Side-chain replacements in a minibinder against a Pseudochrobactrum phage tail terminator-like protein

The starting design is a 77-residue minibinder whose four strands lie against a largely β-stranded face of its target, a phage tail terminator-like protein from Pseudochrobactrum. All structures and binding effects described here, however plausible, are computed rather than measured.

Target sequence: MNVDLIIYEALLEQLKIVSFAPHKVDIAWPGTDYKPKAGVPYLRPSVLPNTTRSPFLSLEAENHYLGLFQVLICDVSGSGGIKAREIAGRITQAFARGSVITRDNVSIHVGASPTVGNDMQEPDRLIVPVTIPYFSFA

Starting sequence: GEIIALDPNFIFFIQDPKDGSYIFFAAAQKDGDKWKVEVTLFKLSSKKAKPIGTKEAEVKDSSNIIEEIKKLMEELQ

Predicted starting complex, target first:
């Protein structure tokens, strides 16, 4: 069983089923050549597993997994950030603290409230990061 | 306590309780001039975790985050 792959797929699939209606929102899936469309916000998800061991962690290393699921909301410039914040709200609700995602008998838990980070202004886009801490015991 | 830092604006930990039936998950997020600390106690059952309590606090100095996490863990027990 490839637990890291199962977690990766579970987090992305959970994001895929989030409704952003009435907004049209694309997802730039990892490893694809997504081309941004004028006027359309898109999400850039990343799974950042933590391979660094804390000296205070007492669980069997091969039986626990933790990391960050980061979703960059790439909104169109000039919107004032309201649409990005609405999109962020939908993501934070879908990944609320204590929610559980199950795939192939692996349970992935959201360990703390997702956070919405500071805006990053780019020429064509307003970038709003959402960070979701997760863990699993497989 | 268990301390794992993955992001300079977001610190979280996992700690196994003494009897192995519980785990603490802690996160600290910088919020302006302060740090918001959140600790949740999860009950473990067959490799699943169920949240059974959460405590939150603010600290002014990042050097106090670990101490605050320990306080919140004690309050949850």
């Amino acid at each position: 069983m490839n637990v890291d792959l199962i977690i990766y797929e579970a987090l992305l699939e959970q994001l895929k089923i989030v409704s952003f209606a009435p907004h049209k929102v694309d997802i730039a899936w990892p490893g694809t050549d997504y081309k941004p469309k004028a006027g359309v916000p898109y999400l850039r998800p990343s799974v950042l597993p933590n391979t660094t061991r804390s000296p205070f962690l007492s669980l069997e290393a091969e039986n626990h997994y933790l990391g960050l699921f980061q979703v960059l909301i790439c909104d169109v410039s000039g919107s004032g950030g309201i649409k990005a914040r609405e999109i962020a709200g939908r993501i934070t609700q879908a990944f609320a603290r204590g929610s559980v995602i199950t795939r192939d008998n692996v349970s992935i838990h959201v360990g703390a409230s997702p956070t919405v980070g500071n805006d990053m202004q780019e020429p064509d886009r307003l970038i709003v990061p959402v960070t979701i801490p997760y863990f699993s015991f497989a | 306590g268990e301390i794992i830092a993955l992001d300079p604006n977001f610190i979280f930990f996992i700690q196994d309780p003494k009897d192995g039936s519980y785990i603490f998950f802690a996160a600290a997020q910088k919020d302006g001039d302060k740090w918001k600390v959140e600790v949740t106690l999860f009950k473990l059952s067959s490799k699943k975790a169920k949240p059974i309590g959460t405590k939150e606090a603010e600290v002014k100095d990042s050097s106090n985050i670990i101490e605050e996490i320990k306080k919140l863990m004690e309050e949850l027990q």

Binder F10, F12, I14, F25 and F42 cover a hydrophobic surface that includes target L66, L68, P133 and F135, while binder E38 forms a salt bridge with target R97. This design is the first parent sequence, and each parent stands until a variant improves on it.

1. I14L+F42W replaces an isoleucine touching target L57, L66 and F135 and a phenylalanine touching target G111 and F135. What the pair produces is weaker predicted binding. The binder shifts: W42 additionally reaches target R97, G98 and V110, but L14 only grazes target L57. The losses on strand 1 may outweigh the larger ring's gains.

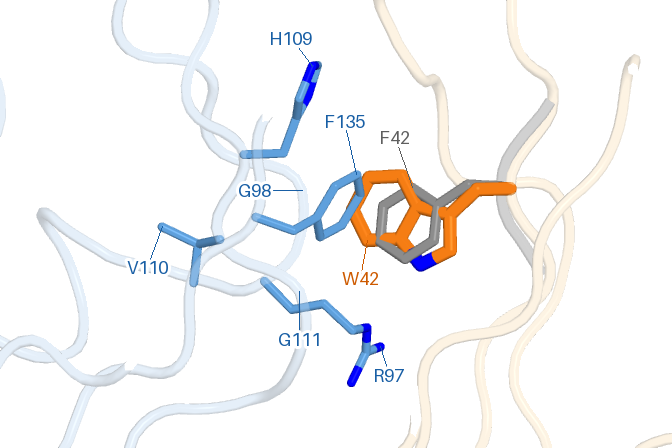
F42W, with the old side chain in gray, the new in orange, and target R97, G98, H109, V110, G111 and F135 in blue. In every panel, a dashed line is a polar contact in that particular model; the text counts only contacts that most of the models share.

2. D7Q+F13L replaces a loop residue and a strand 1 residue, neither in lasting contact with the target. With these replacements, the binder is predicted to bind more avidly, and it becomes the parent sequence. In a shifted pose, L13 meets target H64, F135 and F137, and binder I11 gains target L66, G67 and L68, while Q7 makes little contact. Reseating strand 1 may explain the gain, though neither replacement is isolated.

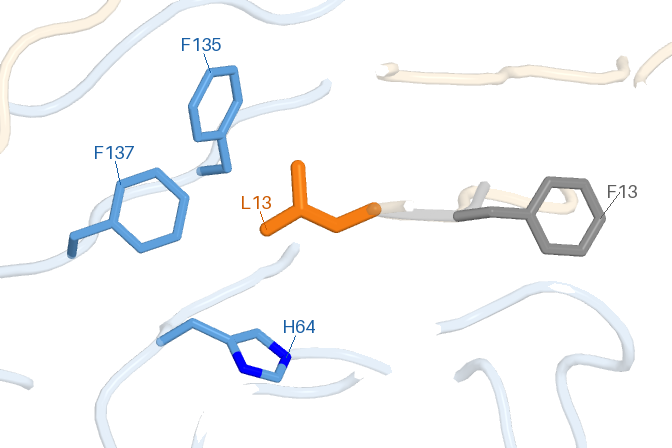
F13L beside target H64, F135 and F137, with the old binder superposed on the new pose.

3. K47Y+T54E+I66V alters residues touching target A138, R97 and F56, respectively. The variant is expected to bind far less tightly than the parent sequence. E54 forms a salt bridge with target R97 while binder E38 loses its own, suggesting competition for the arginine. Y47 makes only glancing contacts, and V66 retains target F56.

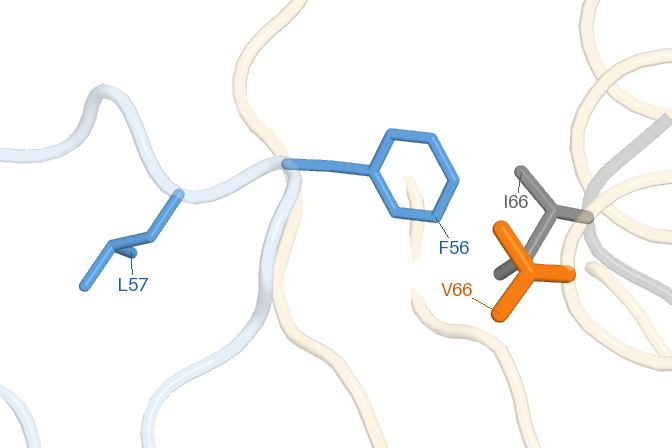
I66V beside target F56 and L57.

4. F12A+K47R+A49I changes residues resting on target P55, on A138, and on H109 and F135, respectively. What it produces is much weaker predicted binding. A12 scarcely reaches the target, R47 disengages, and I49 adds target F137 but lacks the backbone hydrogen bond to H109. The extra bulk probably cannot offset these losses.

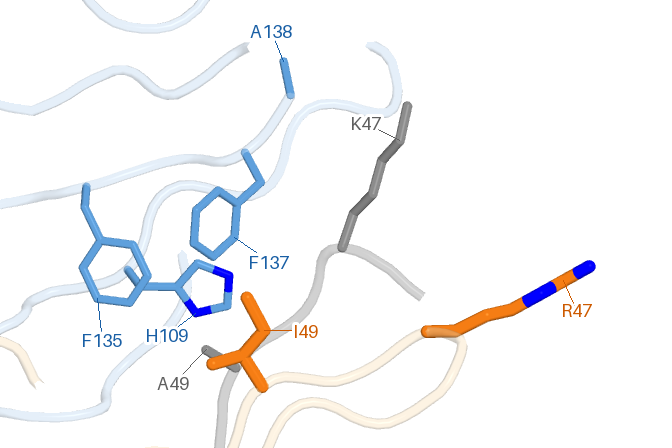
A49I and K47R beside target H109, F135, F137 and A138.

5. I14L+G20P+F25N replaces a marginal contact, a loop glycine outside the interface, and the strand 2 ring covering target L66, G111, A112, P133 and F135. With these, the binder is modelled to bind far less avidly. It cannot be placed reliably. A small polar asparagine plausibly suits that hydrophobic patch poorly, although proline could also strain the loop.

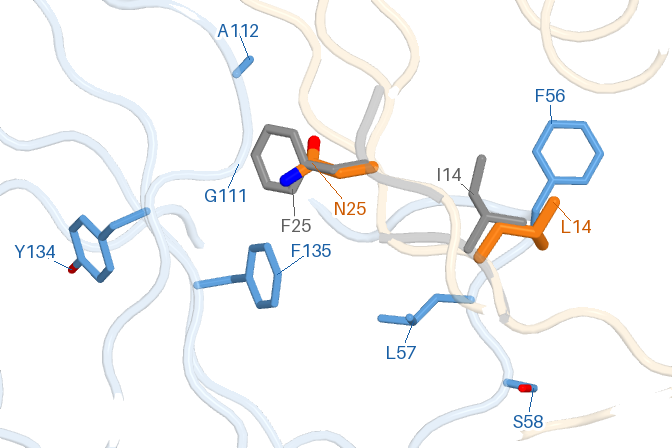
F25N and I14L with target residues including L57, G111, A112 and F135.

6. F10M+E38Y+I66T replaces an unengaged phenylalanine, the strand 3 glutamate bonded to target R97 and S113, and a helix residue against target F56. The variant is expected to bind much less tightly than the parent sequence. T66 retains target F56, but neither M10 nor Y38 holds a contact. Losing the glutamate's salt bridge and hydrogen bonds is a likely contributor.

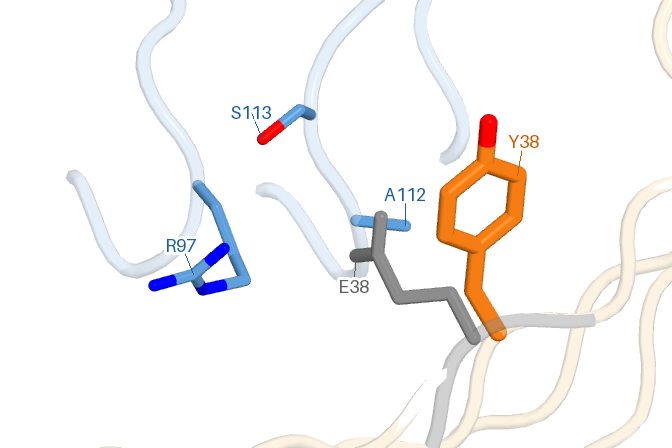
E38Y beside target R97, A112 and S113.

7. F10W+F42A+L44R changes the same unengaged phenylalanine and two strand 3 residues, one on target G111 and F135, the other on F137. What it produces is weaker computed binding. R44 keeps target F137, whereas W10 and A42 make no stable contact. Removing the ring at binder position 42 probably leaves hydrophobic surface uncovered.

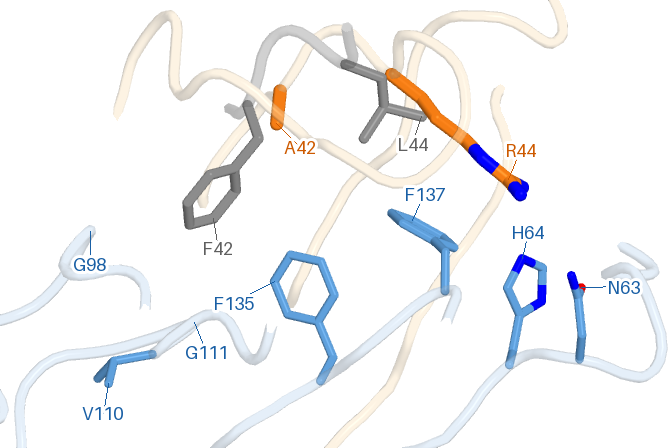
L44R and F42A with target residues including G111, F135 and F137.

8. F12I+F42M+I66L alters residues lying on target P55, on G111 and F135, and on F56, respectively. With these, the binder is predicted to bind far less avidly. No dependable pose emerges, so contacts cannot explain the result. All three replacements remain hydrophobic, which suggests that shape also matters.

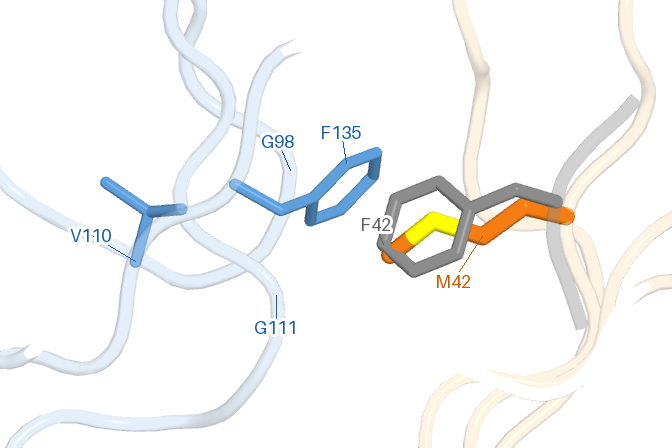
F42M with target G98, V110, G111 and F135.

9. I11Y+I14L+K70E changes the isoleucine on target L66, G67 and L68, another brushing L57 and S58, and a helix lysine on target F56. The variant is expected to bind less tightly than the parent sequence. The binder moves, with Y11 on target L68 and P133, L14 on target F56, and E70 detached. Tyrosine may be too bulky for the isoleucine's site.

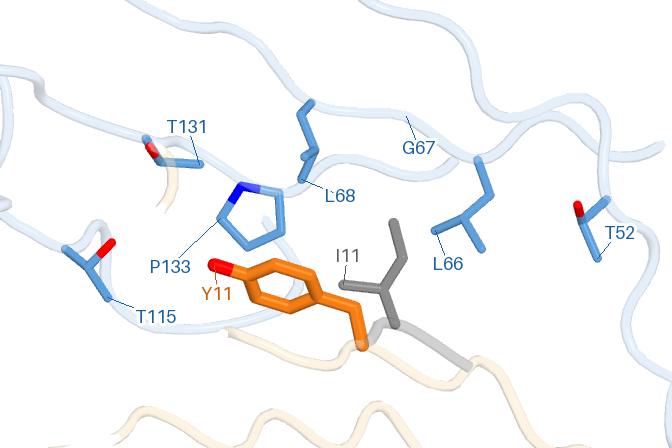
I11Y with target residues including L66, G67, L68 and P133.

10. N9G+F12M+I14L alters strand 1, where F12 rests on target P55 and the other two make slight contacts. What it produces is weaker predicted binding. L14 meets target L57, M12 only brushes it, and G9 is unengaged. Loss of the ring, and of binder Q29's hydrogen bond to target T115, may contribute.

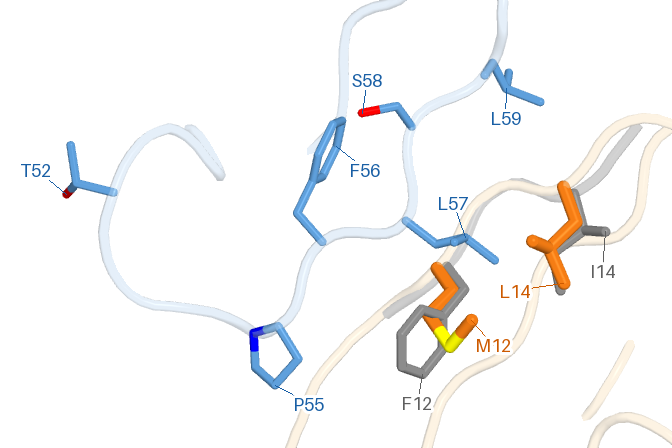
F12M and I14L with target residues including P55, F56 and L57.

11. L6E+F42W+L44K replaces residues touching target Q70, G111 and F135, and F137, respectively. With these, the binder is predicted to bind more avidly, and it becomes the parent sequence. E6 disengages, W42 adds target G98, H109 and V110, and K44 keeps target F137 while forming a salt bridge with E62. Broader ring coverage and charge pairing probably both help, so the setback in variant 1 may reflect I14L or the earlier pose.

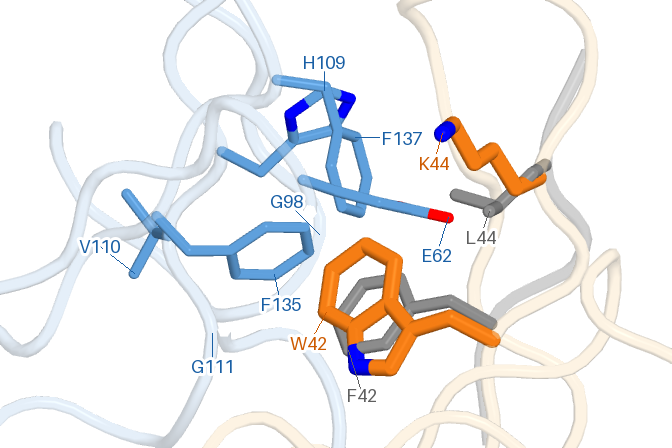
F42W and L44K with target residues including E62, G98, H109, F135 and F137.

12. I3R+N9G+P51Y changes residues against target M120 and E122, against L68, and against G98, respectively. The variant is expected to bind more tightly than the parent sequence, which it succeeds. R3 lies on target L72, G9 loses contact, and Y51 keeps target G98 while packing against and hydrogen-bonding to R97. Fuller engagement of that arginine may help, as may a new hydrogen bond from binder T40 to the target G111 backbone.

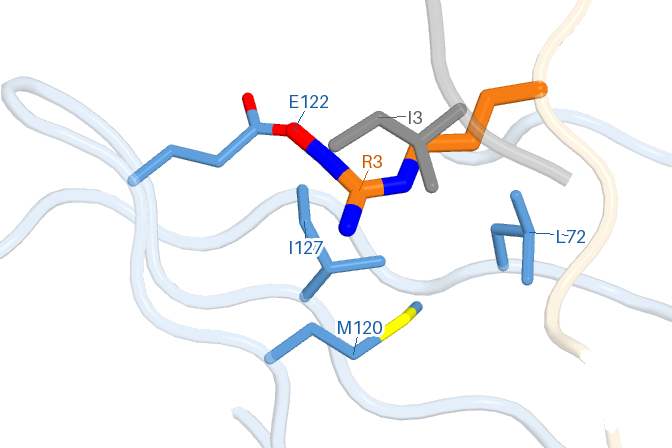
I3R beside target L72, M120, E122 and I127.

13. F25Y+E56Q alters the central strand 2 ring, which spans target residues including L66, Y134 and F135, and a glutamate paired with target R97. What it produces is weaker modelled binding. Y25 loses target L66 and Y134, Q56 forms no salt bridge, and binder I11 sheds contacts. Both a hydroxyl in a nonpolar site and the missing charge could be responsible.

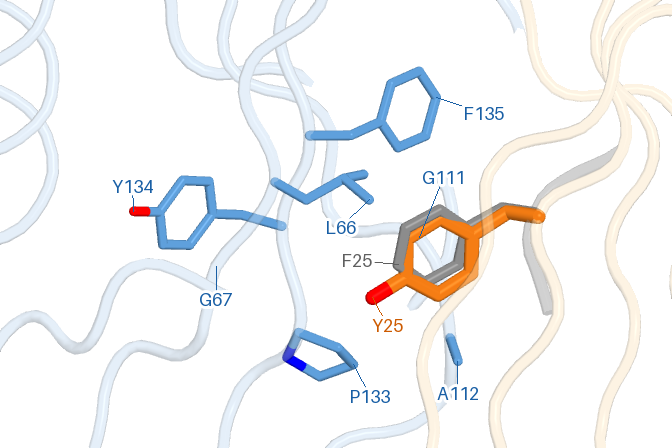
F25Y with target residues including L66, P133, Y134 and F135.

14. E2I+P8L+K48D replaces a glutamate grazing target R44, an unengaged loop proline, and a lysine on target S107. With these, the binder is predicted to bind much as before, and the parent sequence stays. I2 reaches target L72 and I127, L8 meets target L68, and D48 hydrogen-bonds to target S107. These peripheral contacts appear to bring no net benefit.

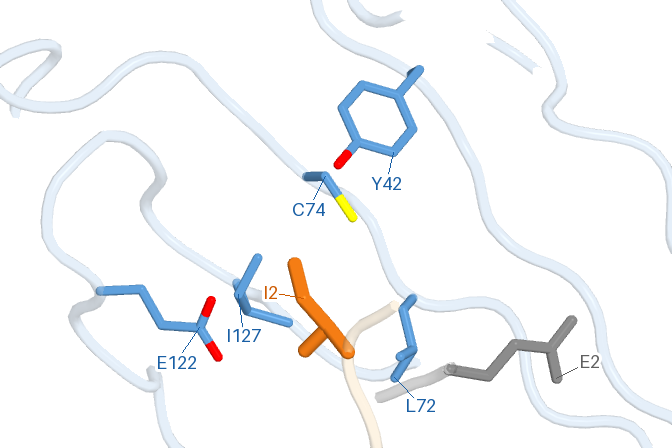
E2I with target residues including L72 and I127, with the old binder superposed on the new pose.

15. A5L+P8L+Q29K changes an alanine touching target Q70, M120 and P129, the same proline, and a glutamine bonded to target T115. The variant is expected to bind about as well as the parent sequence and is not retained. L5 loses contact, L8 meets target L68 and T131, and K29 adds a hydrogen bond to the target S113 backbone. Gains and losses may cancel.

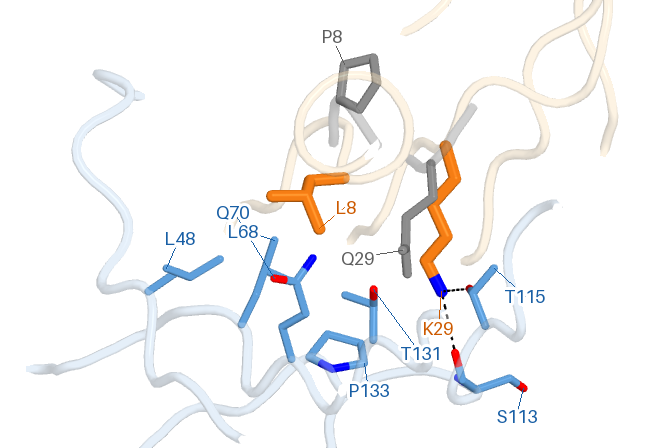
Q29K and P8L with target residues including L68, S113, T115 and T131.

16. F25W+K47N+Y51E replaces the central ring on the hydrophobic patch, a lysine on target F137 and A138, and the tyrosine on target R97 and G98. What it produces is far weaker predicted binding. The pose is too uncertain to assign contacts. Tryptophan may overfill the site, but the other replacements could matter as much.

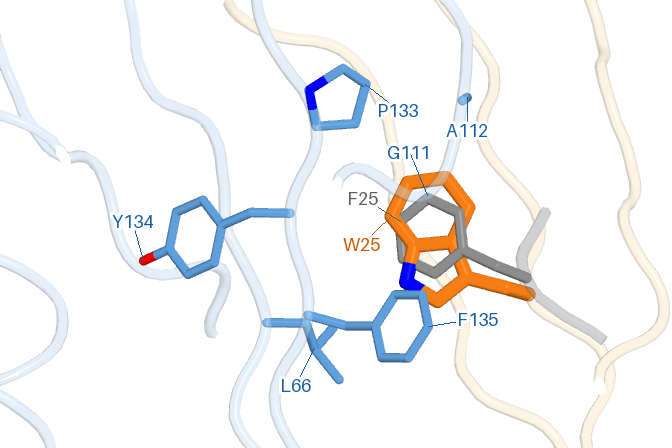
F25W with target L66, G111, A112, P133, Y134 and F135.

The best design is variant 12, which carries I3R+L6E+D7Q+N9G+F13L+F42W+L44K+P51Y. Its interface is modelled with confidence, and its predicted binding is far stronger than that of the starting design.

Final sequence: GERIAEQPGFIFLIQDPKDGSYIFFAAAQKDGDKWKVEVTLWKKSSKKAKYIGTKEAEVKDSSNIIEEIKKLMEELQ

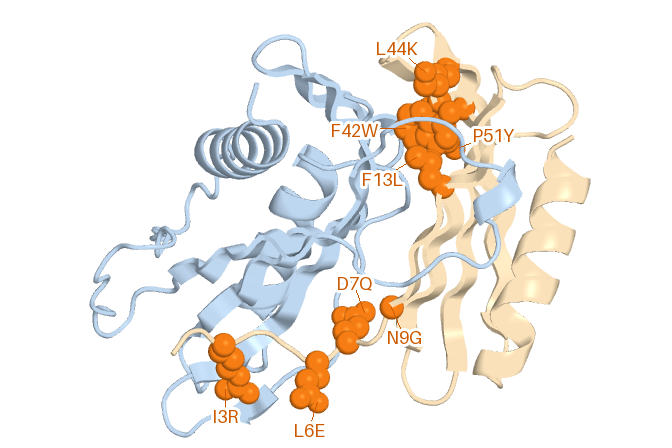
The final complex, with the target in pale blue, the binder in pale orange, and side chains that differ from the start as orange spheres.

Because every variant combines replacements, preferences at single positions are inferences. The predictions favor close hydrophobic coverage of the target face around L66, G111, P133 and F135, supplied by phenylalanine at binder position 25, a large aromatic at 42, and branched aliphatic residues at 11 and 13. Binder F12 and I66 extend this coverage to target P55 and F56. Around the core, the predictions favor complementary polar groups: binder E38, Y51, T54 and E56 at target R97, and binder K44 at target E62.

The changes to avoid, on these predictions, are resizing or adding polarity to the ring at binder position 25, removing the rings at 12 or 42, enlarging 11, and giving up the glutamate at 38. I14L also appears only in variants with weaker predicted binding, while extra hydrophobic contacts from the binder's N-terminal loop bring no evident advantage.